Our target was the DUF4329 domain-containing protein from Enterobacteriaceae.

Target sequence: TPTLFDPGQGRYITQDPTGLAGGLNPYVYALNPVSWTDPLGLEQFLFSNADEAGLFAIKMCNADSIENNLEYGGLICKKDENYFYTGPLKGNLAGVNPYKAACPDDSKRVGVYHTHGYFSDTEGNKVLKGNDAYDSLHFSPQDKSSADFFAKGEKEYSSYLGTPESTYLKYNPKTQKVSEMK

Starting minibinder: DLEEKLKDYDLYLNTREGKVTEVEFDDIKDQIDQYVENDEGDVMLFLENEKGQYDYFVIAKRR

Predicted starting complex, target first:
Amino acid sequence: TPTLFDPGQGRYITQDPTGLAGGLNPYVYALNPVSWTDPLGLEQFLFSNADEAGLFAIKMCNADSIENNLEYGGLICKKDENYFYTGPLKGNLAGVNPYKAACPDDSKRVGVYHTHGYFSDTEGNKVLKGNDAYDSLHFSPQDKSSADFFAKGEKEYSSYLGTPESTYLKYNPKTQKVSEMK
Amino acid sequence: DLEEKLKDYDLYLNTREGKVTEVEFDDIKDQIDQYVENDEGDVMLFLENEKGQYDYFVIAKRR
């Protein structure tokens, strides 16, 4: 199915049926705009800060993550004073490598986001919360270690997580603290 | 090439649970899916297990 780019709005304006996983339905952001300064289009929503970009990206895919029991993820990028996200990439039950959706060369990587799927046993069957084999409501030690690694040498880097209870968390490598976002 | 790139690096396997173990390139070379540098020039190697899952990564630090 063809995709038509609209240079007046800086976005694709017809269907994208193959699409990138989540997040690129133009009716979605026309109906629910967040604090973005330029409607440049499908591949580049612009936000005023990393937290807004991360939260928006997660909300675009978290329900699918829970339903499909798959992780989604991508990066948060900064160009000039504008922030945007990549992906979401569709991963699998156990993880996603969001760094495969690289920030453009003329931008700076300033964050990473991903979702945890539903509560699961080690074989991938959905289970009750109390039988979850993973700590799905929290950043794992691995999530924190990878964020710490990519934050080295950066003035700005945070990790964002969507959980199976639709809570949204931020990990700040500089302070080593997790906070809830709304 | 990746092996040559990393010849002057020490390699540290990091598990999901946070355990860190020093390894050799030959121990993990067949599992490497991607590598990504940080701004200090250290490298993360994303390893993929036989089920296609990312259970570990390796941090390569220059000596």

All the structures and binding effects here were predicted by computation, and none was measured.

The first trial was N14H+E40Y+F57Y+K61F. In the starting binder, F57 lay against the target's helical Q142, S145 and S146, N14 grazed Q142, and E40 and K61 sat by target K152. On this prediction, the set would make binding much weaker. No reliable pose emerged, leaving the cause open.

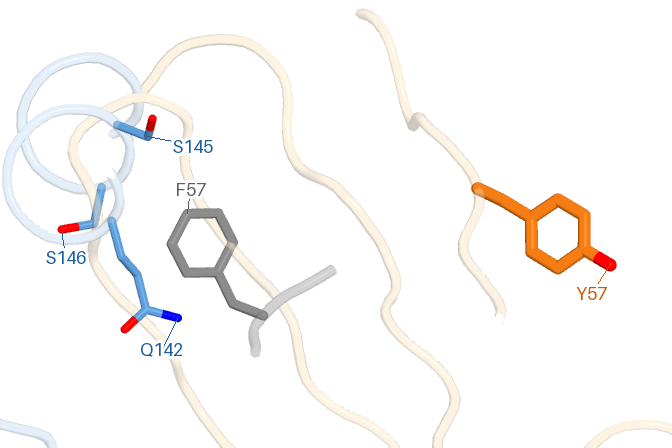
F57Y on the parent's pose near target Q142, S145 and S146, with the old side chain gray, the new orange and target residues blue. Only one of the repeated predictions is pictured each time, with dashes for its possible hydrogen bonds; a bond that most other predictions lack is treated as absent in the text.

Trial two was Q34K+D39N+E40D. The binder's strand residue Q34 hydrogen-bonded to target N97 and the Y99 backbone and touched K100, while its loop residues D39 and E40 faced target E154 and K152. Introducing these substitutions was predicted to lower binding sharply. The model found no convincing placement, and a lysine beside target K100 may have been repelled.

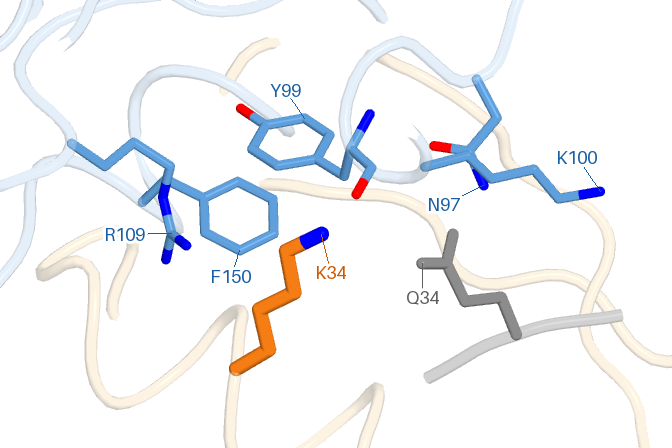
Q34K on the parent's pose near target N97, Y99 and K100.

Next came Q34S+I59V, shortening that same glutamine and an isoleucine resting on target F149. If both were introduced, binding was expected to stay about the same, so the parent remained. Binder S34 still bonded to target N97 and V59 still met F149. The lost contacts with the target's Y99 backbone and K100, including a hydrogen bond from binder Y54, seemed dispensable.

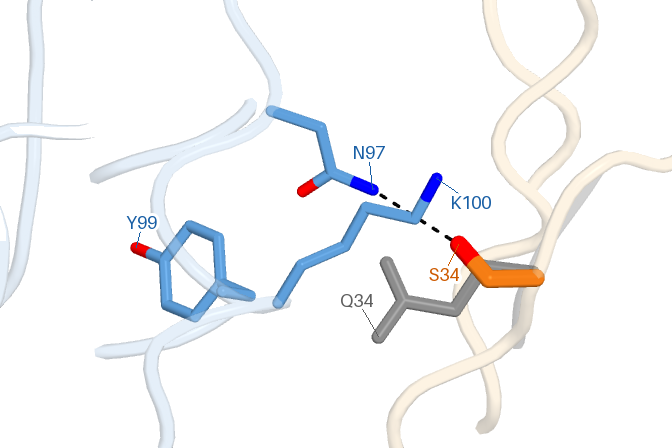
Q34S beside target N97, Y99 and K100.

Trial four combined E40K+D42G+F57Q+I59L. Binder E40 touched target K152, D42 and I59 flanked target F149, and F57 covered the adjoining helix surface. Engineered into the parent, the set greatly loosened predicted binding. With no dependable pose, charge repulsion at target K152 and lost packing along the helix were only possible explanations.

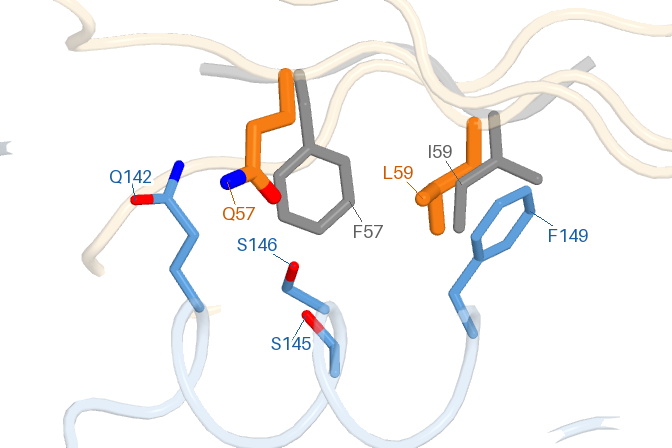
F57Q and I59L near target Q142, S145, S146 and F149.

In R16F+M44R, the binder's loop arginine had bonded to the backbone of target A94, and its strand methionine had nestled against target S146, F149 and F150. Within the binder, these changes decreased predicted affinity steeply. The complex could not be modelled with confidence. Burying a charge in that largely hydrophobic patch was a plausible cost.

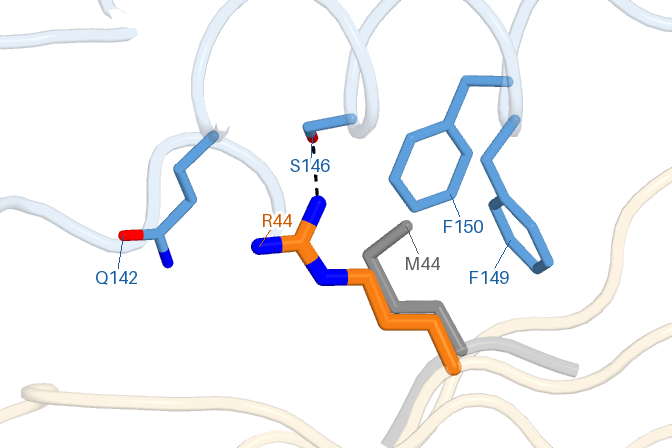
M44R near target S146, F149 and F150.

Trial six, Q34N+E37P, changed the glutamine by target N97, Y99 and K100, and a glutamate whose backbone bonded to target R109. With the pair introduced, predicted affinity rose, and this became the parent. The bonds to target N97 and R109 survived, and binder D33 now packed against its salt-bridge partner, target K100, although binder R16 and Y54 lost hydrogen bonds. Proline may have steadied the backbone, but neither substitution was tested alone.

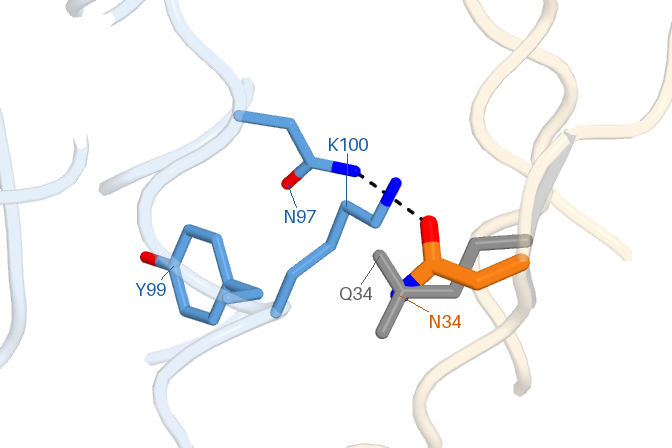
Q34N beside target N97, Y99 and K100.

Then came D33S+D39N+Y54F. Binder D33 and D39 formed salt bridges with target K100 and K108, respectively, and Y54 lay on target V96 and N97. On this prediction, the three would make binding far weaker. No trustworthy pose remained, perhaps because both acids facing those lysines were gone.

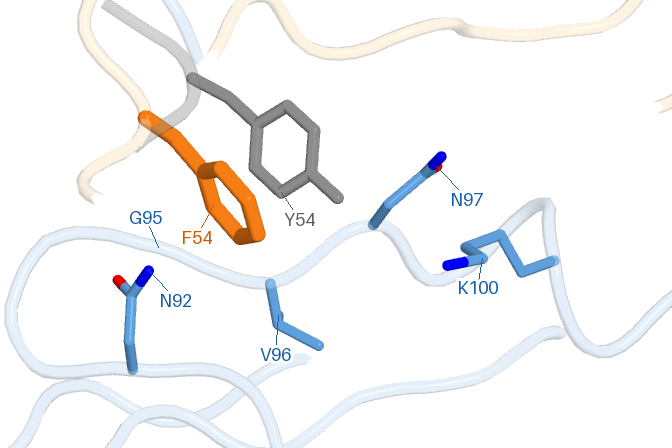
Y54F near target G95, V96 and N97.

Trial eight was D33Q+E40T+M44I, replacing the binder's contacts with target K100, K152 and the F149/F150 patch, respectively. Introducing them was predicted to lower binding. Binder T40 and I44 kept their predecessors' partners, but Q33 hardly reached target K100, and P37 lost its bond to target R109. The missing salt bridge probably contributed.

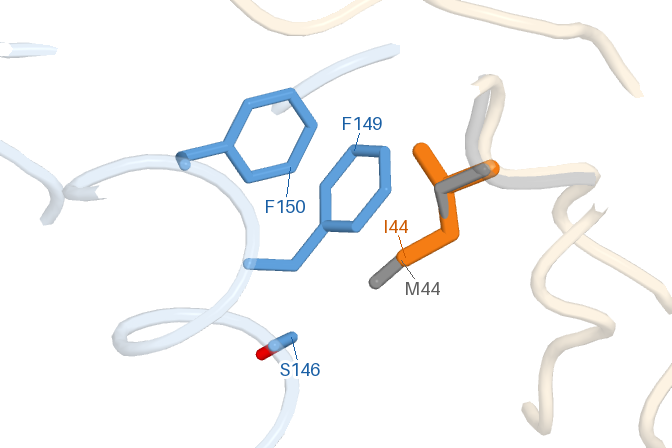
M44I against target S146, F149 and F150.

In P37S+N38A, the binder's proline held the backbone bond to target R109, while its asparagine bonded to the backbone of target F149 and touched F149 and F150. If both were introduced, binding was expected to weaken greatly. Binder S37 merely brushed target R109, and A38 kept only its packing on F149. Alanine has no side-chain amide, and this strand apparently needed its hydrogen bonds.

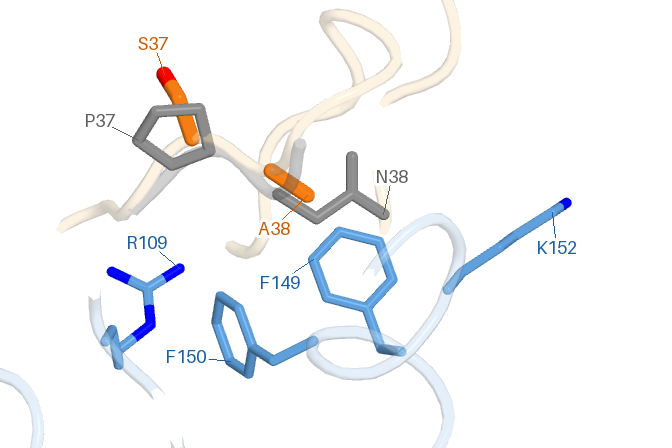
P37S and N38A near target R109, F149 and F150.

Trial ten was R16Y+V20E+Q53E. Binder R16 now only skimmed target A94 and S140 through Q142, V20 had no lasting contact, and Q53 touched target A94. Engineered into the parent, the set tightened predicted binding and was carried forward. Binder Y16 settled on target S140, E53 shifted to target N92, and E20 stayed clear, while G52 lost its backbone bond to N92. The new loop packing may have helped.

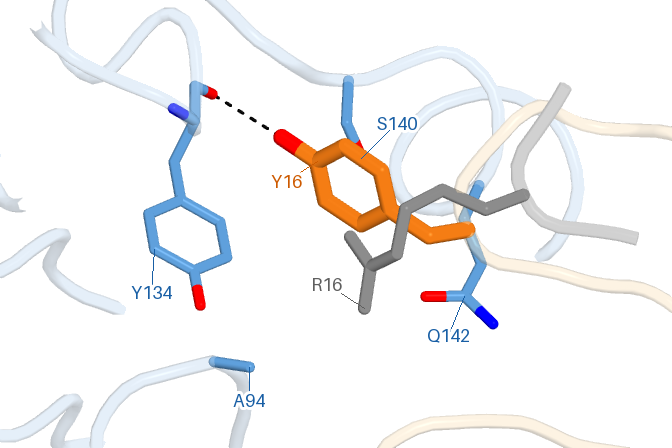
R16Y near target Y134, S140 and Q142.

N14D+Y16L then altered an asparagine grazing target Q142 and S145, and the tyrosine on S140. Within the binder, the pair decreased predicted affinity, and it was dropped. Binder L16 moved to target P141 and Q142, while D14 scarcely met S145. Leaving target S140 may have cost something, though gains in contact elsewhere made the result hard to explain.

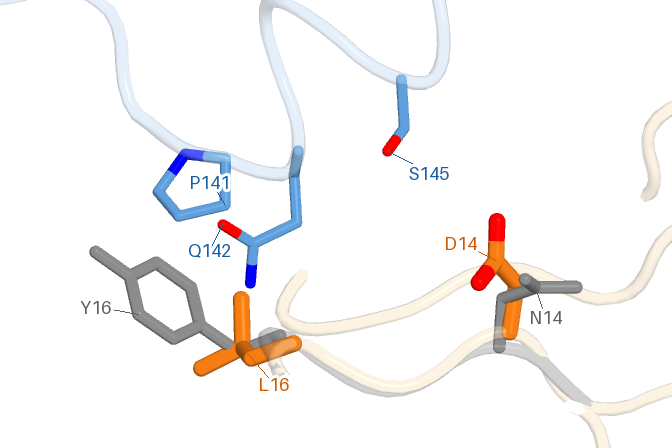
N14D and Y16L near target P141, Q142 and S145, with the parent laid onto the new pose.

Trial twelve was D39L+E40L+F46L+D55S. Binder D39 and E40 lined the target's K152 to E154 loop, F46 lay on target N97, Y99 and F150, and the D55 backbone bonded to target Q142. With these introduced, predicted affinity fell a long way. The loop leucines kept contact, but binder L46 no longer reached target F150, and S55 lost the bond. Poorer aromatic packing and the removal of acids near a lysine could both have mattered.

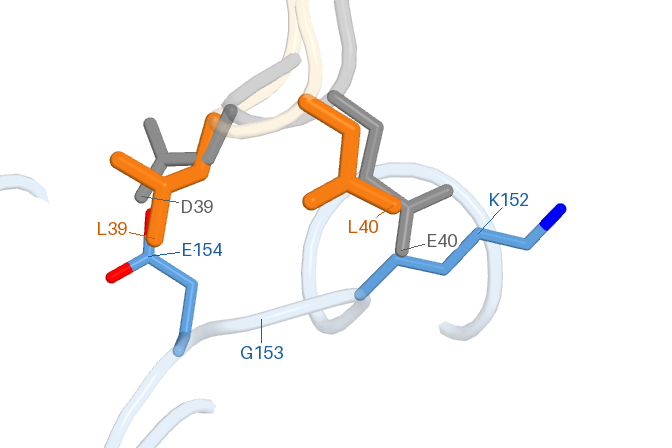
D39L and E40L beside target K152, G153 and E154.

Next was N38D+D39E+Y56F. Binder N38 bonded to the backbone of target F149, D39 sat by target G153 and E154, and Y56 grazed target Q142. On this prediction, the set would make binding much weaker. Binder D38 and D42 gained salt bridges to target K152, and E39 to K108, while F56 stayed peripheral. However, the hydrogen bonds to target F149 and R109 vanished. Aspartate cannot donate as asparagine does, and the new charge pairs apparently did not compensate.

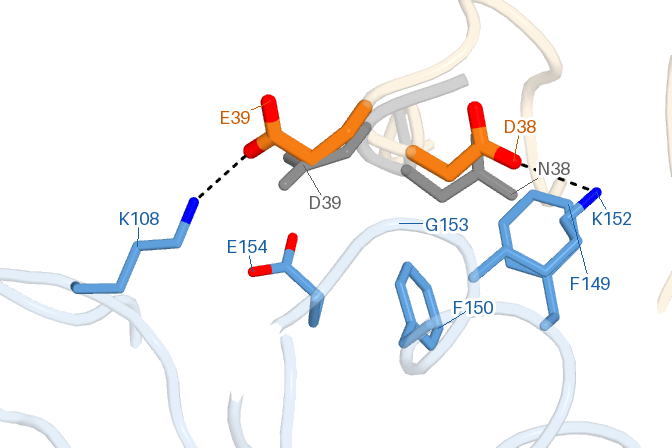
N38D and D39E near target K108, F149, K152 and E154.

Trial fourteen was E22K+Y56G+F57M. Binder E22 lay away from the interface, Y56 brushed target Q142, and F57 covered Q142, S145 and S146. Introducing the three was predicted to raise binding, giving a new parent. Binder K22 and G56 made no stable contact, and M57 retained target Q142 and S146. The backbone bond to Q142 from binder D55 gave way to bonds from N14 and Y16, and N14 also bonded to target S145. Removing bulky rings perhaps let this strand and loop approach the helix.

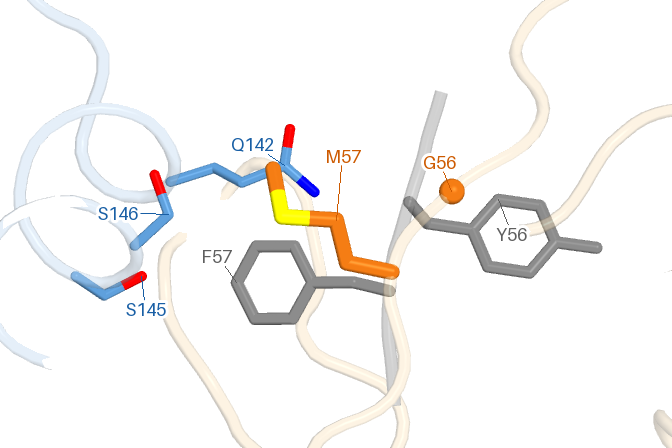
Y56G and F57M near target Q142, S145 and S146.

Then came N14L+T15D+Y16R+P37Y. Binder N14 and Y16 held those new bonds, Y16 also rested on target S140, T15 skimmed Q142, and P37 bonded to target R109. If all four were introduced, binding was expected to improve, and they were kept. The backbone bonds persisted, with binder D15 still marginal. Binder L14 traded the hydrogen bond to target S145 for packing on Q142 and S145, and R16 reached target Y134 as well as S140. That broader packing may explain the gain.

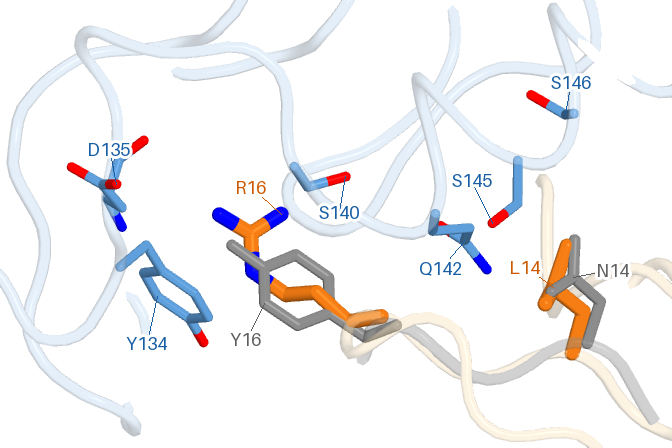
N14L and Y16R near target Y134, S140, Q142 and S145.

Trial sixteen was D33E+V43E+Y54I. Binder D33 paired with target K100, V43 just touched target F149, and Y54 spread across target A94 through N97, its backbone bonding to N92. Engineered into the parent, the set severely loosened predicted binding. No credible pose was found. Losing the broad ring, or charging a hydrophobic strand position, might have been responsible.

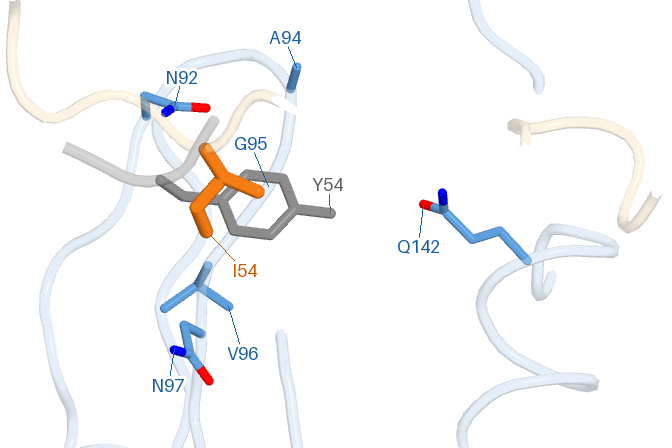
Y54I near target N92, A94, G95, V96 and N97.

The best design was therefore that of trial fifteen, with a confidently modelled interface and predicted binding far better than at the start. It carried N14L+T15D+V20E+E22K+Q34N+E37Y+Q53E+Y56G+F57M, with position 16 back at arginine.

Final sequence: DLEEKLKDYDLYLLDREGKETKVEFDDIKDQIDNYVYNDEGDVMLFLENEKGEYDGMVIAKRR

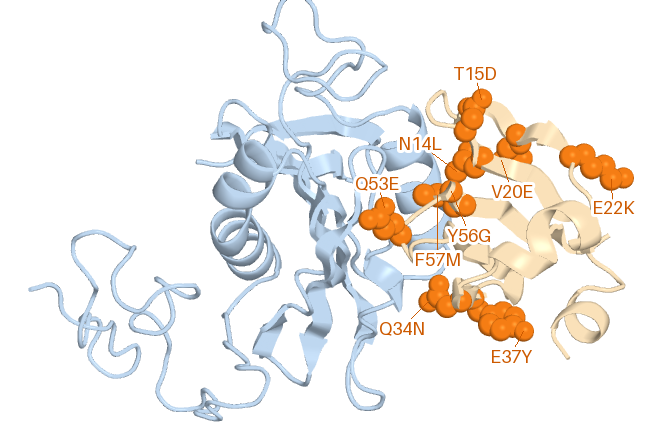
The final complex, with the target pale blue, the binder pale orange and side chains differing from the start as orange spheres.

So what did this target want? The predictions favored covering its Y99, F149 and F150 with hydrophobic side chains, supplied by binder V36, M44, F46 and I59, with valine apparently tolerated at 59. Along the target's S140 to S146 stretch, they favored leucine at binder 14, a long arginine at 16 and flexible methionine at 57 beside glycine at 56, with backbone bonds to target Q142.

Elsewhere on the binder, they favored aspartate at 33 for target K100, a small neutral polar residue at 34 for N97, asparagine at 38 for the F149 backbone, and tyrosine at 54 over the A94 to N97 loop. Binder position 37 accepted very different side chains, provided its backbone still bonded to target R109.

The predictions argued against placing positive charge by the target's lysines or in its aromatic patch, replacing the binder's acids at 39 and 40, and trading backbone hydrogen bonds for salt bridges. Since every trial changed several residues, each of these preferences remained an inference.